# Fitting a nanobody to the strands of HPr

How does a binder grip exposed strands whose backbone and polar side chains are already well served by water? Each hydrogen bond it makes must repay the loss of that water. This was the problem posed by our target, the bacterial phosphocarrier protein HPr.

The target sequence: MSISKNLTIRSSVGLHARPAAEFVKIAQEFNGEVTISYNDQEVDGKSMIGILKLGIKKDTSFDLTLNGENEDDYMLKFEELITKDD

The starting nanobody: AVQLQASGGGFVQPGGSLRLSCAASGFISSLALMGWFRQAPGKEREFVSAIYSSGRRTYYADSVKGRFTISRDNSKNTVYLQMNSLRAEDTATYYCAAAIVVYGDPYDDYEYWGQGTQVTVSS

The predicted pose of the binder on its target:
Amino acid sequence: MSISKNLTIRSSVGLHARPAAEFVKIAQEFNGEVTISYNDQEVDGKSMIGILKLGIKKDTSFDLTLNGENEDDYMLKFEELITKDD
Amino acid sequence: AVQLQASGGGFVQPGGSLRLSCAASGFISSLALMGWFRQAPGKEREFVSAIYSSGRRTYYADSVKGRFTISRDNSKNTVYLQMNSLRAEDTATYYCAAAIVVYGDPYDDYEYWGQGTQVTVSS
């Protein structure tokens, strides 16, 4: 089963540094595929290098797709992380 | 709330082309997916095409593959359906739809719907 949402990162550093590391940690726990789509590119959300190459800045929107088990629960975890102000 | 405005319908001969537009307004920063559906009189509404917000992933009903192309203008929050090689069977009211969350493939469960625009393909 898959679930997709469009999320907007609110961290002052965007999806870099600690927010990116936390994202990857959650993604590595997820039993399934994690795909981030931004600017007509797709990367594996379990790949720190892949995420950093996207260059997602504060207040930028991207698509997140989870395909695996407990997708709803994990989408909530990612949403909480992505929308959290720092 | 999200408002969707579809336009671009009209009369065309078989083999002709039309381009439909769907403009989204309101709280659109959360939209994951926009799509097109159609309904001919006396028939069920059917999926035509959909595009994700990234603009990278597109889906088409088998009946329109190779003839219709969906695209997105990120700067205008507008989705287009380029309809080529039109046939009498394409005659329908075309509806734009949008979703905040997508479960599985994008064939149903759209939350927001626009008014239709009529496409008539006839000699």

Every structure and shift in binding here was computed rather than measured. Numbering runs sequentially along each chain, without an antibody scheme.

At the start, the binder's CDR3 loop paired its backbone with target S2 and S4, CDR1 rested on target K5, and CDR2 reached target S37, D40 through E42, D63 and T65.

## 1. Position 103

We began with Y to A at position 103 in CDR3, where tyrosine lay against target I3. The model expected binding to fall, and the starting design remained the current lead. The variant could not be placed reliably, perhaps because alanine left too little side chain to hold this end of the loop.

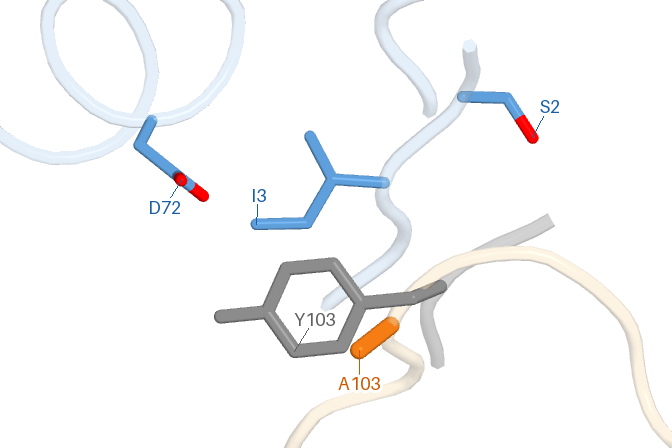
Y to A at position 103, overlaid on the earlier pose, with the old side chain gray, the new orange, and target S2, I3 and D72 blue. The close-ups each come from a single predicted structure, whose polar contacts are dashed; the text counts only contacts that most of the models share.

## 2. Positions 33 and 54

Next came L to V at position 33 in CDR1 and S to A at position 54 in CDR2. L33 had no lasting contact, while S54 touched target S37 and hydrogen-bonded to D63. Predicted affinity increased, and both changes were kept.

A54 lost the hydroxyl's bond but retained a backbone bond to target D63, packed against F62 and paired with the backbone of N39. Binder G55 gained a backbone bond to target D63, binder R56 lost some contacts, and V33 stayed unengaged. A better seating of CDR2 seemed likely, though neither change was tested alone.

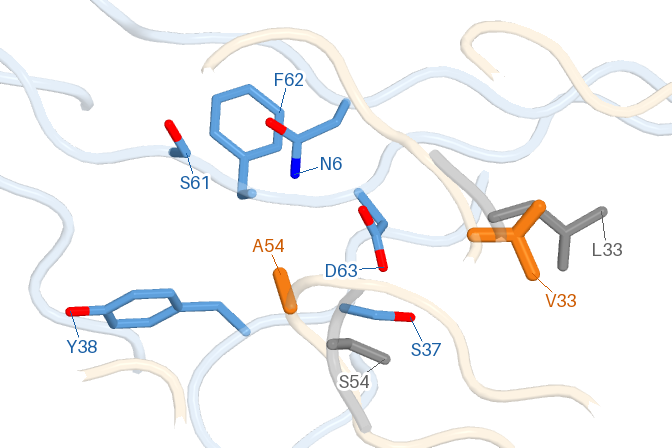
S to A at position 54 and L to V at position 33, with target S37, F62 and D63.

## 3. Positions 29 and 32

In CDR1, S to G at position 29 accompanied A to G at position 32. Of the old residues, only A32 had a steady partner, target K5. According to the prediction, this variant bound worse than the current lead and was dropped.

G32 merely grazed target N6. Binder S30 gained a hydrogen bond to that residue, but A54 lost its pairing with target N39. Lost packing or a floppier loop could have been responsible.

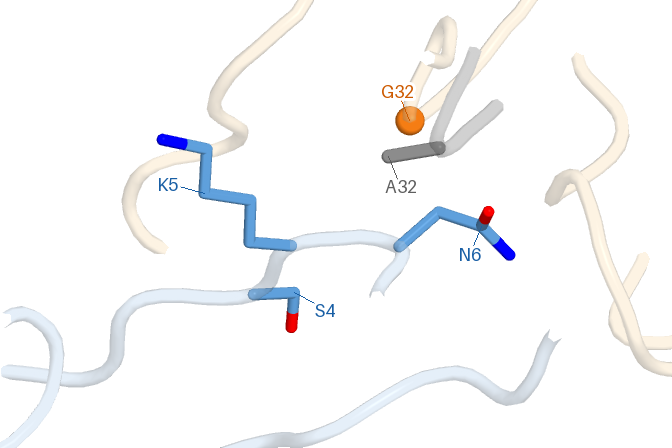
A to G at position 32, with target S4, K5 and N6.

## 4. Position 53

S to R at position 53 replaced a CDR2 serine resting on target N6. The model expected binding to hold, and serine stayed. Arginine only brushed target N6 and D63, forming no salt bridge, so its charge apparently added little.

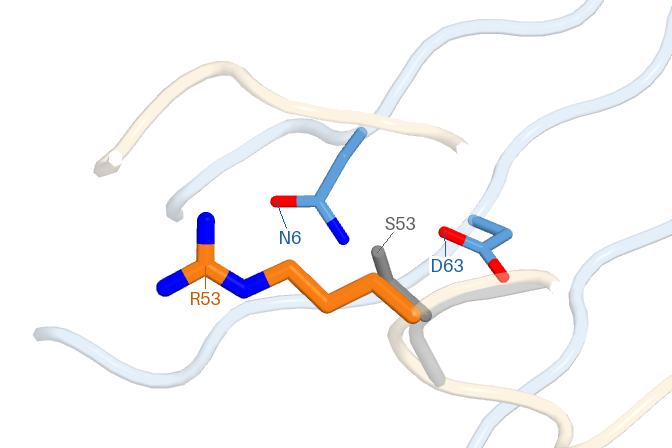
S to R at position 53, with target N6 and D63.

## 5. Positions 55 and 102

G to H at position 55 came with V to M at position 102. Both old residues bonded through their backbones, G55 to target D63 and V102 to target S4. Computed affinity decreased, and neither change was kept.

H55 packed against target S37 and D63 and hydrogen-bonded to the latter, while M102 preserved the backbone pairing. These contacts did not explain the loss.

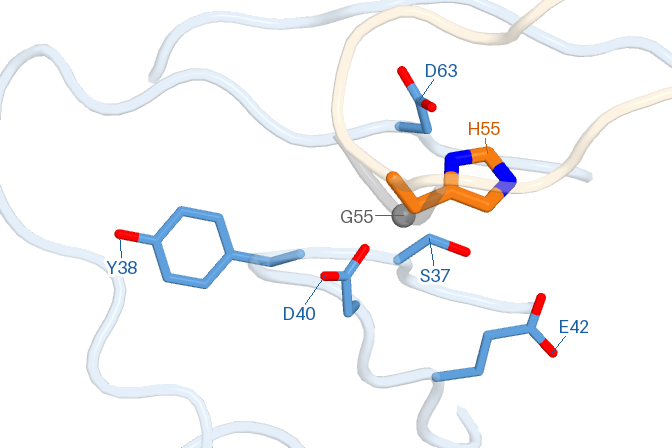
G to H at position 55, with target S37 and D63.

## 6. Positions 57 and 100

This variant combined R to P at position 57 with I to L at position 100. R57 hydrogen-bonded to target T65, and I100 skimmed target S4 and K5. Predicted binding was about that of the current lead, which stayed.

P57 grazed target E42, and L100 behaved like isoleucine. CDR2 traded contacts on target N39, F62 and D63 for others on N6, S37 and D40, so gains may have offset losses.

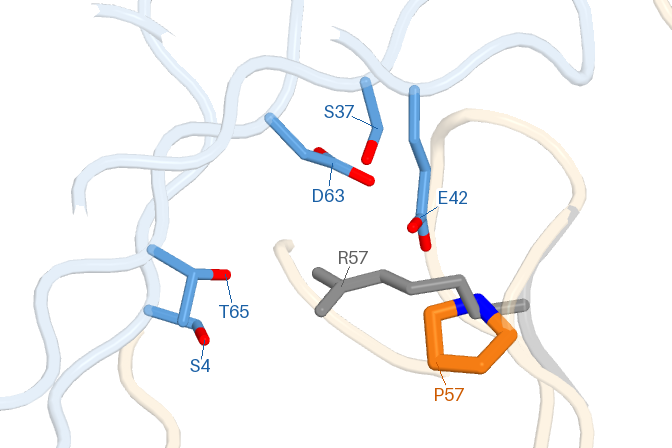
R to P at position 57, with target E42, D63 and T65.

## 7. Positions 103 and 109

In CDR3, Y to R at position 103 was paired with D to N at position 109. Y103 lay on target I3, while D109 had no stable partner. The model expected binding to rise, and this became the current lead.

R103 formed a salt bridge with D72 on a target helix, and N109 remained unengaged. A long, positive side chain reaching a carboxylate was the plausible explanation, although removing the negative charge at 109 may also have helped.

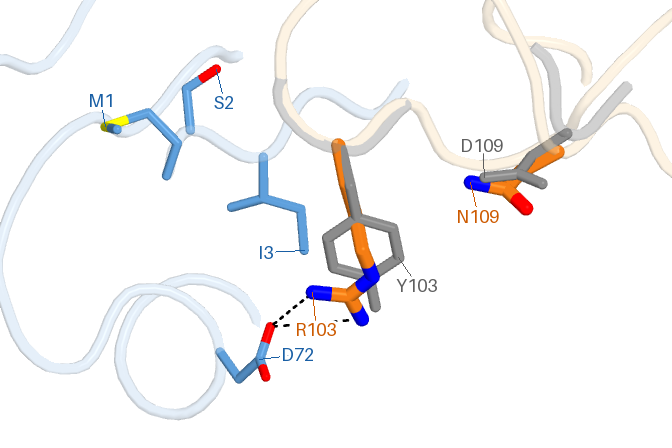
Y to R at position 103 and D to N at position 109, with target M1, I3 and D72.

## 8. Positions 54 and 100

Then came A to I at position 54 and I to R at position 100. A54 sat against target F62 with backbone bonds to N39 and D63, while I100 lightly touched target S4 and K5. Predicted affinity decreased sharply, and the variant was discarded.

I54 packed against target Y38, S61, F62 and D63 but lost those backbone bonds, and R100 stayed peripheral. The extra bulk at 54 probably displaced the backbone, though the new charge could have contributed.

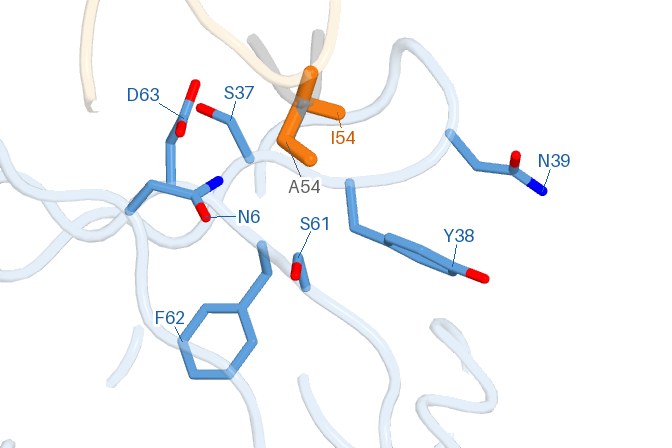
A to I at position 54, with target Y38, N39, S61, F62 and D63.

## 9. Position 56

R to G at position 56 removed a CDR2 arginine that leaned on target D40 and made a backbone hydrogen bond to it. According to the prediction, the variant bound better than the current lead, and it took over.

G56 scarcely touched target D40, so new contacts did not explain the gain. Glycine may have eased the turn of the loop.

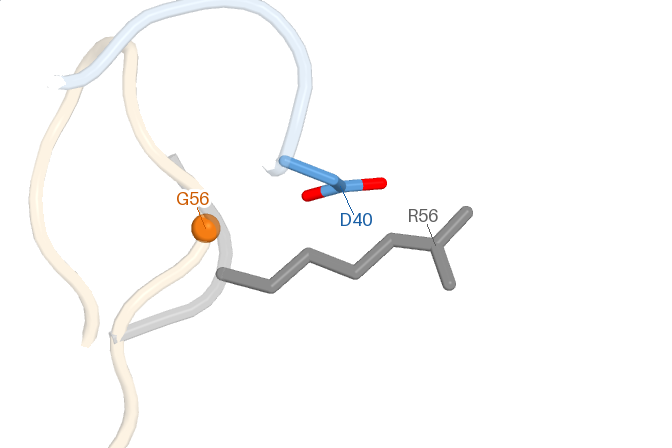
R to G at position 56, with target D40.

## 10. Positions 52 and 103

Y to F at position 52 in CDR2 accompanied R to T at position 103. Y52 brushed target S4 and D63, while R103 now rested on target M1 besides bridging to D72. The model expected binding to fall steeply, so the current lead stood.

No dependable pose emerged. Threonine's lack of reach and charge was a likely cause, though the lost hydroxyl at 52 could not be excluded.

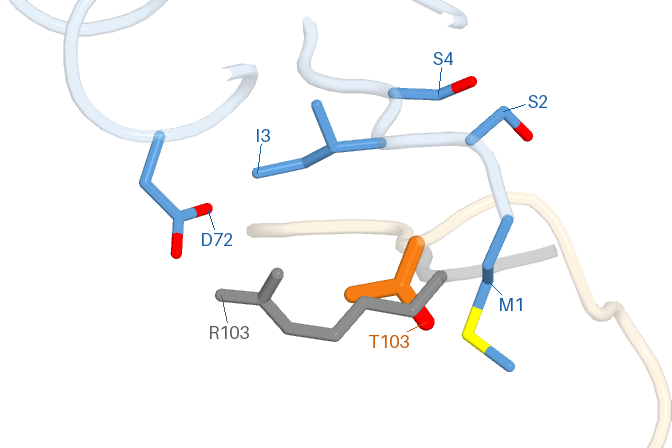
R to T at position 103, overlaid on the earlier pose, with target M1 and D72.

## 11. Positions 32 and 103

A to H at position 32 came with R to M at position 103. A32 touched target K5, and R103 engaged target M1 and D72. Modelled affinity decreased greatly, and both changes were dropped.

The complex was too uncertain to read. Methionine offered length without charge, and histidine may have crowded target K5.

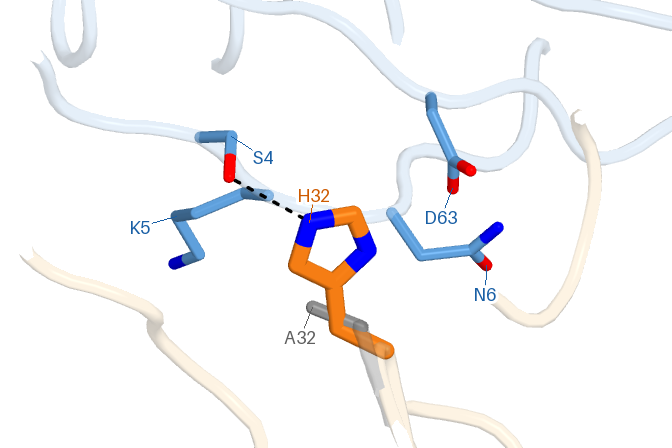
A to H at position 32, with target S4, K5 and N6.

## 12. Positions 54 and 103

Here A to P at position 54 joined R to G at position 103. A54 contacted target N39, F62 and D63, and R103 held target M1 and D72. The prediction put this variant far below the current lead, which was retained.

Its placement was unresolved. Proline lacks a backbone NH and glycine a side chain, so either loop could have lost its grip.

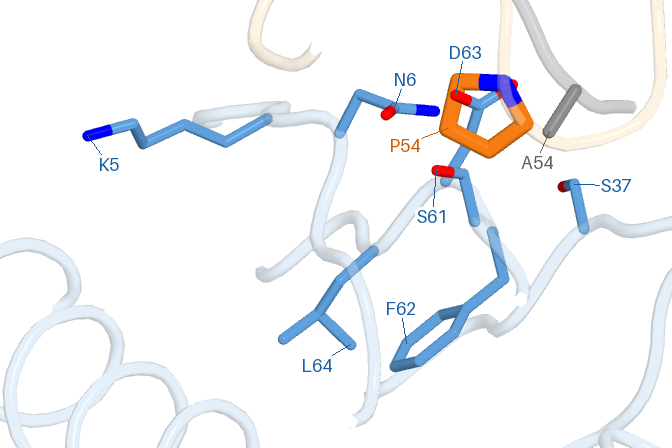
A to P at position 54, overlaid on the earlier pose, with target S37, F62 and D63.

## 13. Position 102

V to L at position 102 altered the CDR3 residue whose backbone paired with target S4. The model expected binding to fall, and valine stayed.

The pairing survived, leaving no explanation in the contacts. Valine, branched close to the backbone, may have favored a strand shape more than leucine or the earlier methionine.

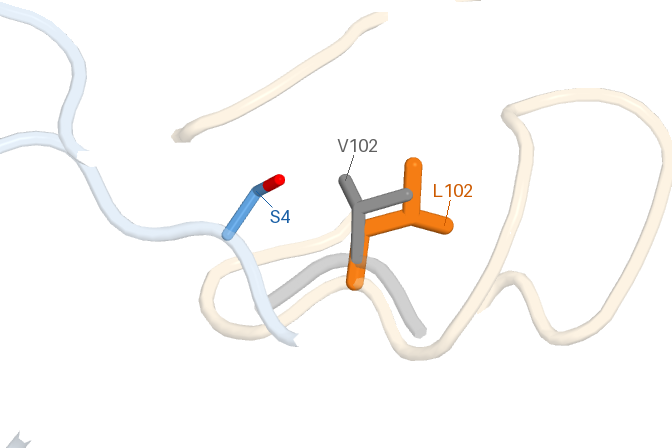
V to L at position 102, with target S4.

## 14. Positions 54 and 103

A to S at position 54 was combined with R to T at position 103. The alanine met target N39, F62 and D63, and the arginine target M1 and D72. Predicted affinity decreased markedly, and the variant was set aside.

No trustworthy structure resulted. Threonine could not supply the salt bridge, and serine may have undone the seating of CDR2.

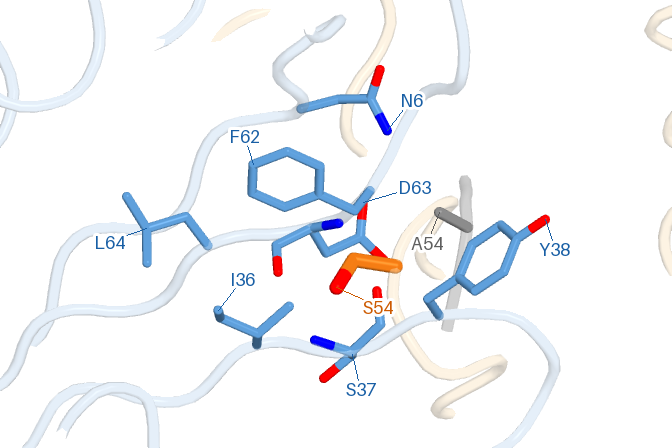
A to S at position 54, overlaid on the earlier pose, with target S37, F62 and D63.

## 15. Positions 100 and 103

I to L at position 100, which skimmed target S4 and K5, came with R to N at position 103, the partner of target M1 and D72. According to the prediction, the variant bound far worse than the current lead and was not kept.

Its pose was uncertain. Since L100 had appeared in a neutral variant, suspicion fell mainly on the short, uncharged asparagine.

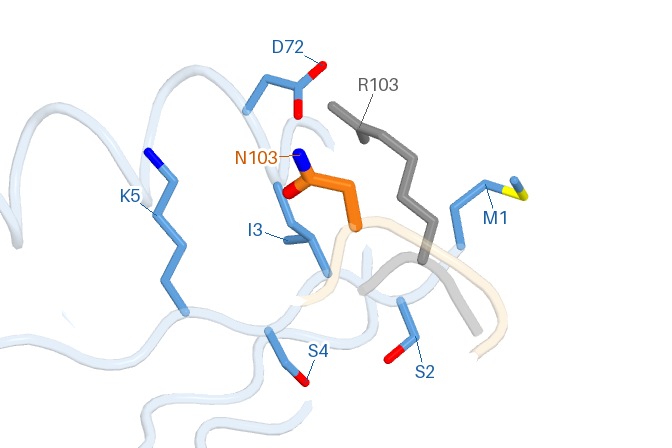
R to N at position 103, with target M1, I3 and D72.

## 16. Positions 57 and 102

R to H at position 57 accompanied V to S at position 102. R57 now formed a salt bridge with target E42 alongside its bond to T65, and V102 paired with target S4. The model expected binding to fall sharply, leaving the current lead unchanged.

No reliable arrangement was found. Shorter, mostly neutral histidine may have lost the bridge, and serine may have loosened the strand.

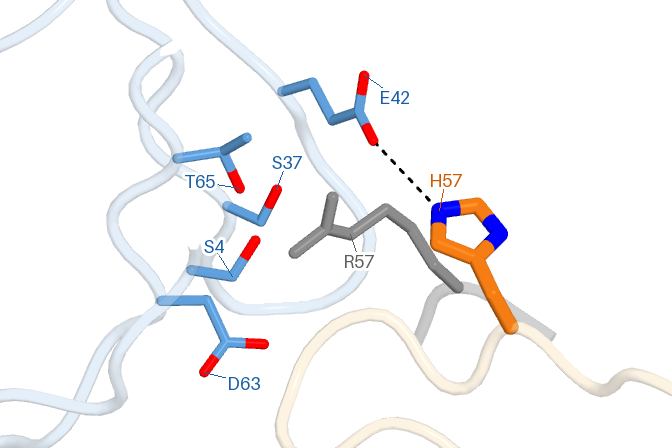
R to H at position 57, with target E42 and T65.

## What this surface asks of a binder

The best design was variant 9, carrying V33, A54, G56, R103 and N109. Its predicted binding was far better than the start's, with moderate confidence in the interface.

Its sequence: AVQLQASGGGFVQPGGSLRLSCAASGFISSLAVMGWFRQAPGKEREFVSAIYSAGGRTYYADSVKGRFTISRDNSKNTVYLQMNSLRAEDTATYYCAAAIVVRGDPYDNYEYWGQGTQVTVSS

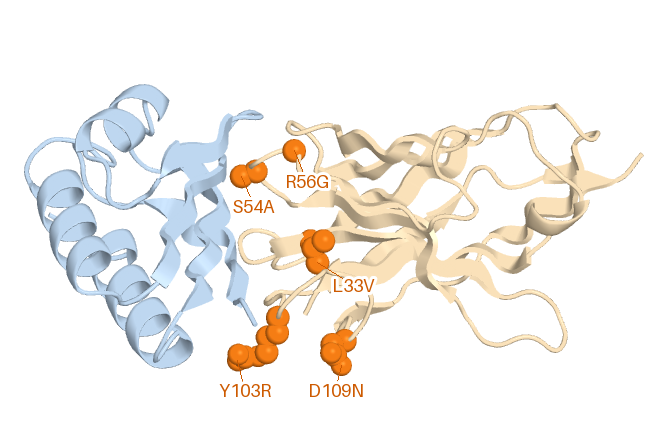
The final complex, with the target pale blue, the binder pale orange and the changed side chains as orange spheres.

The predictions favored backbone hydrogen bonds flanked by salt bridges. In CDR3, that meant V102 and G104 pairing with target S4 and S2, hydrophobic V101 against target I3 and K5, and long, positive R103 reaching target D72. In CDR2, they favored small residues at 54 through 56, beside target N39, F62 and D63, followed by R57 reaching target E42 and T65, although a variant with proline there had held level. Compact A32 and S53 covered target K5 and N6.

The predictions argued against short or uncharged replacements for R103, bulk or proline at 54, and replacing A32, G55 or V102, though much of that evidence came from paired changes. On this modelled surface, extra side-chain contact was no guarantee of better binding.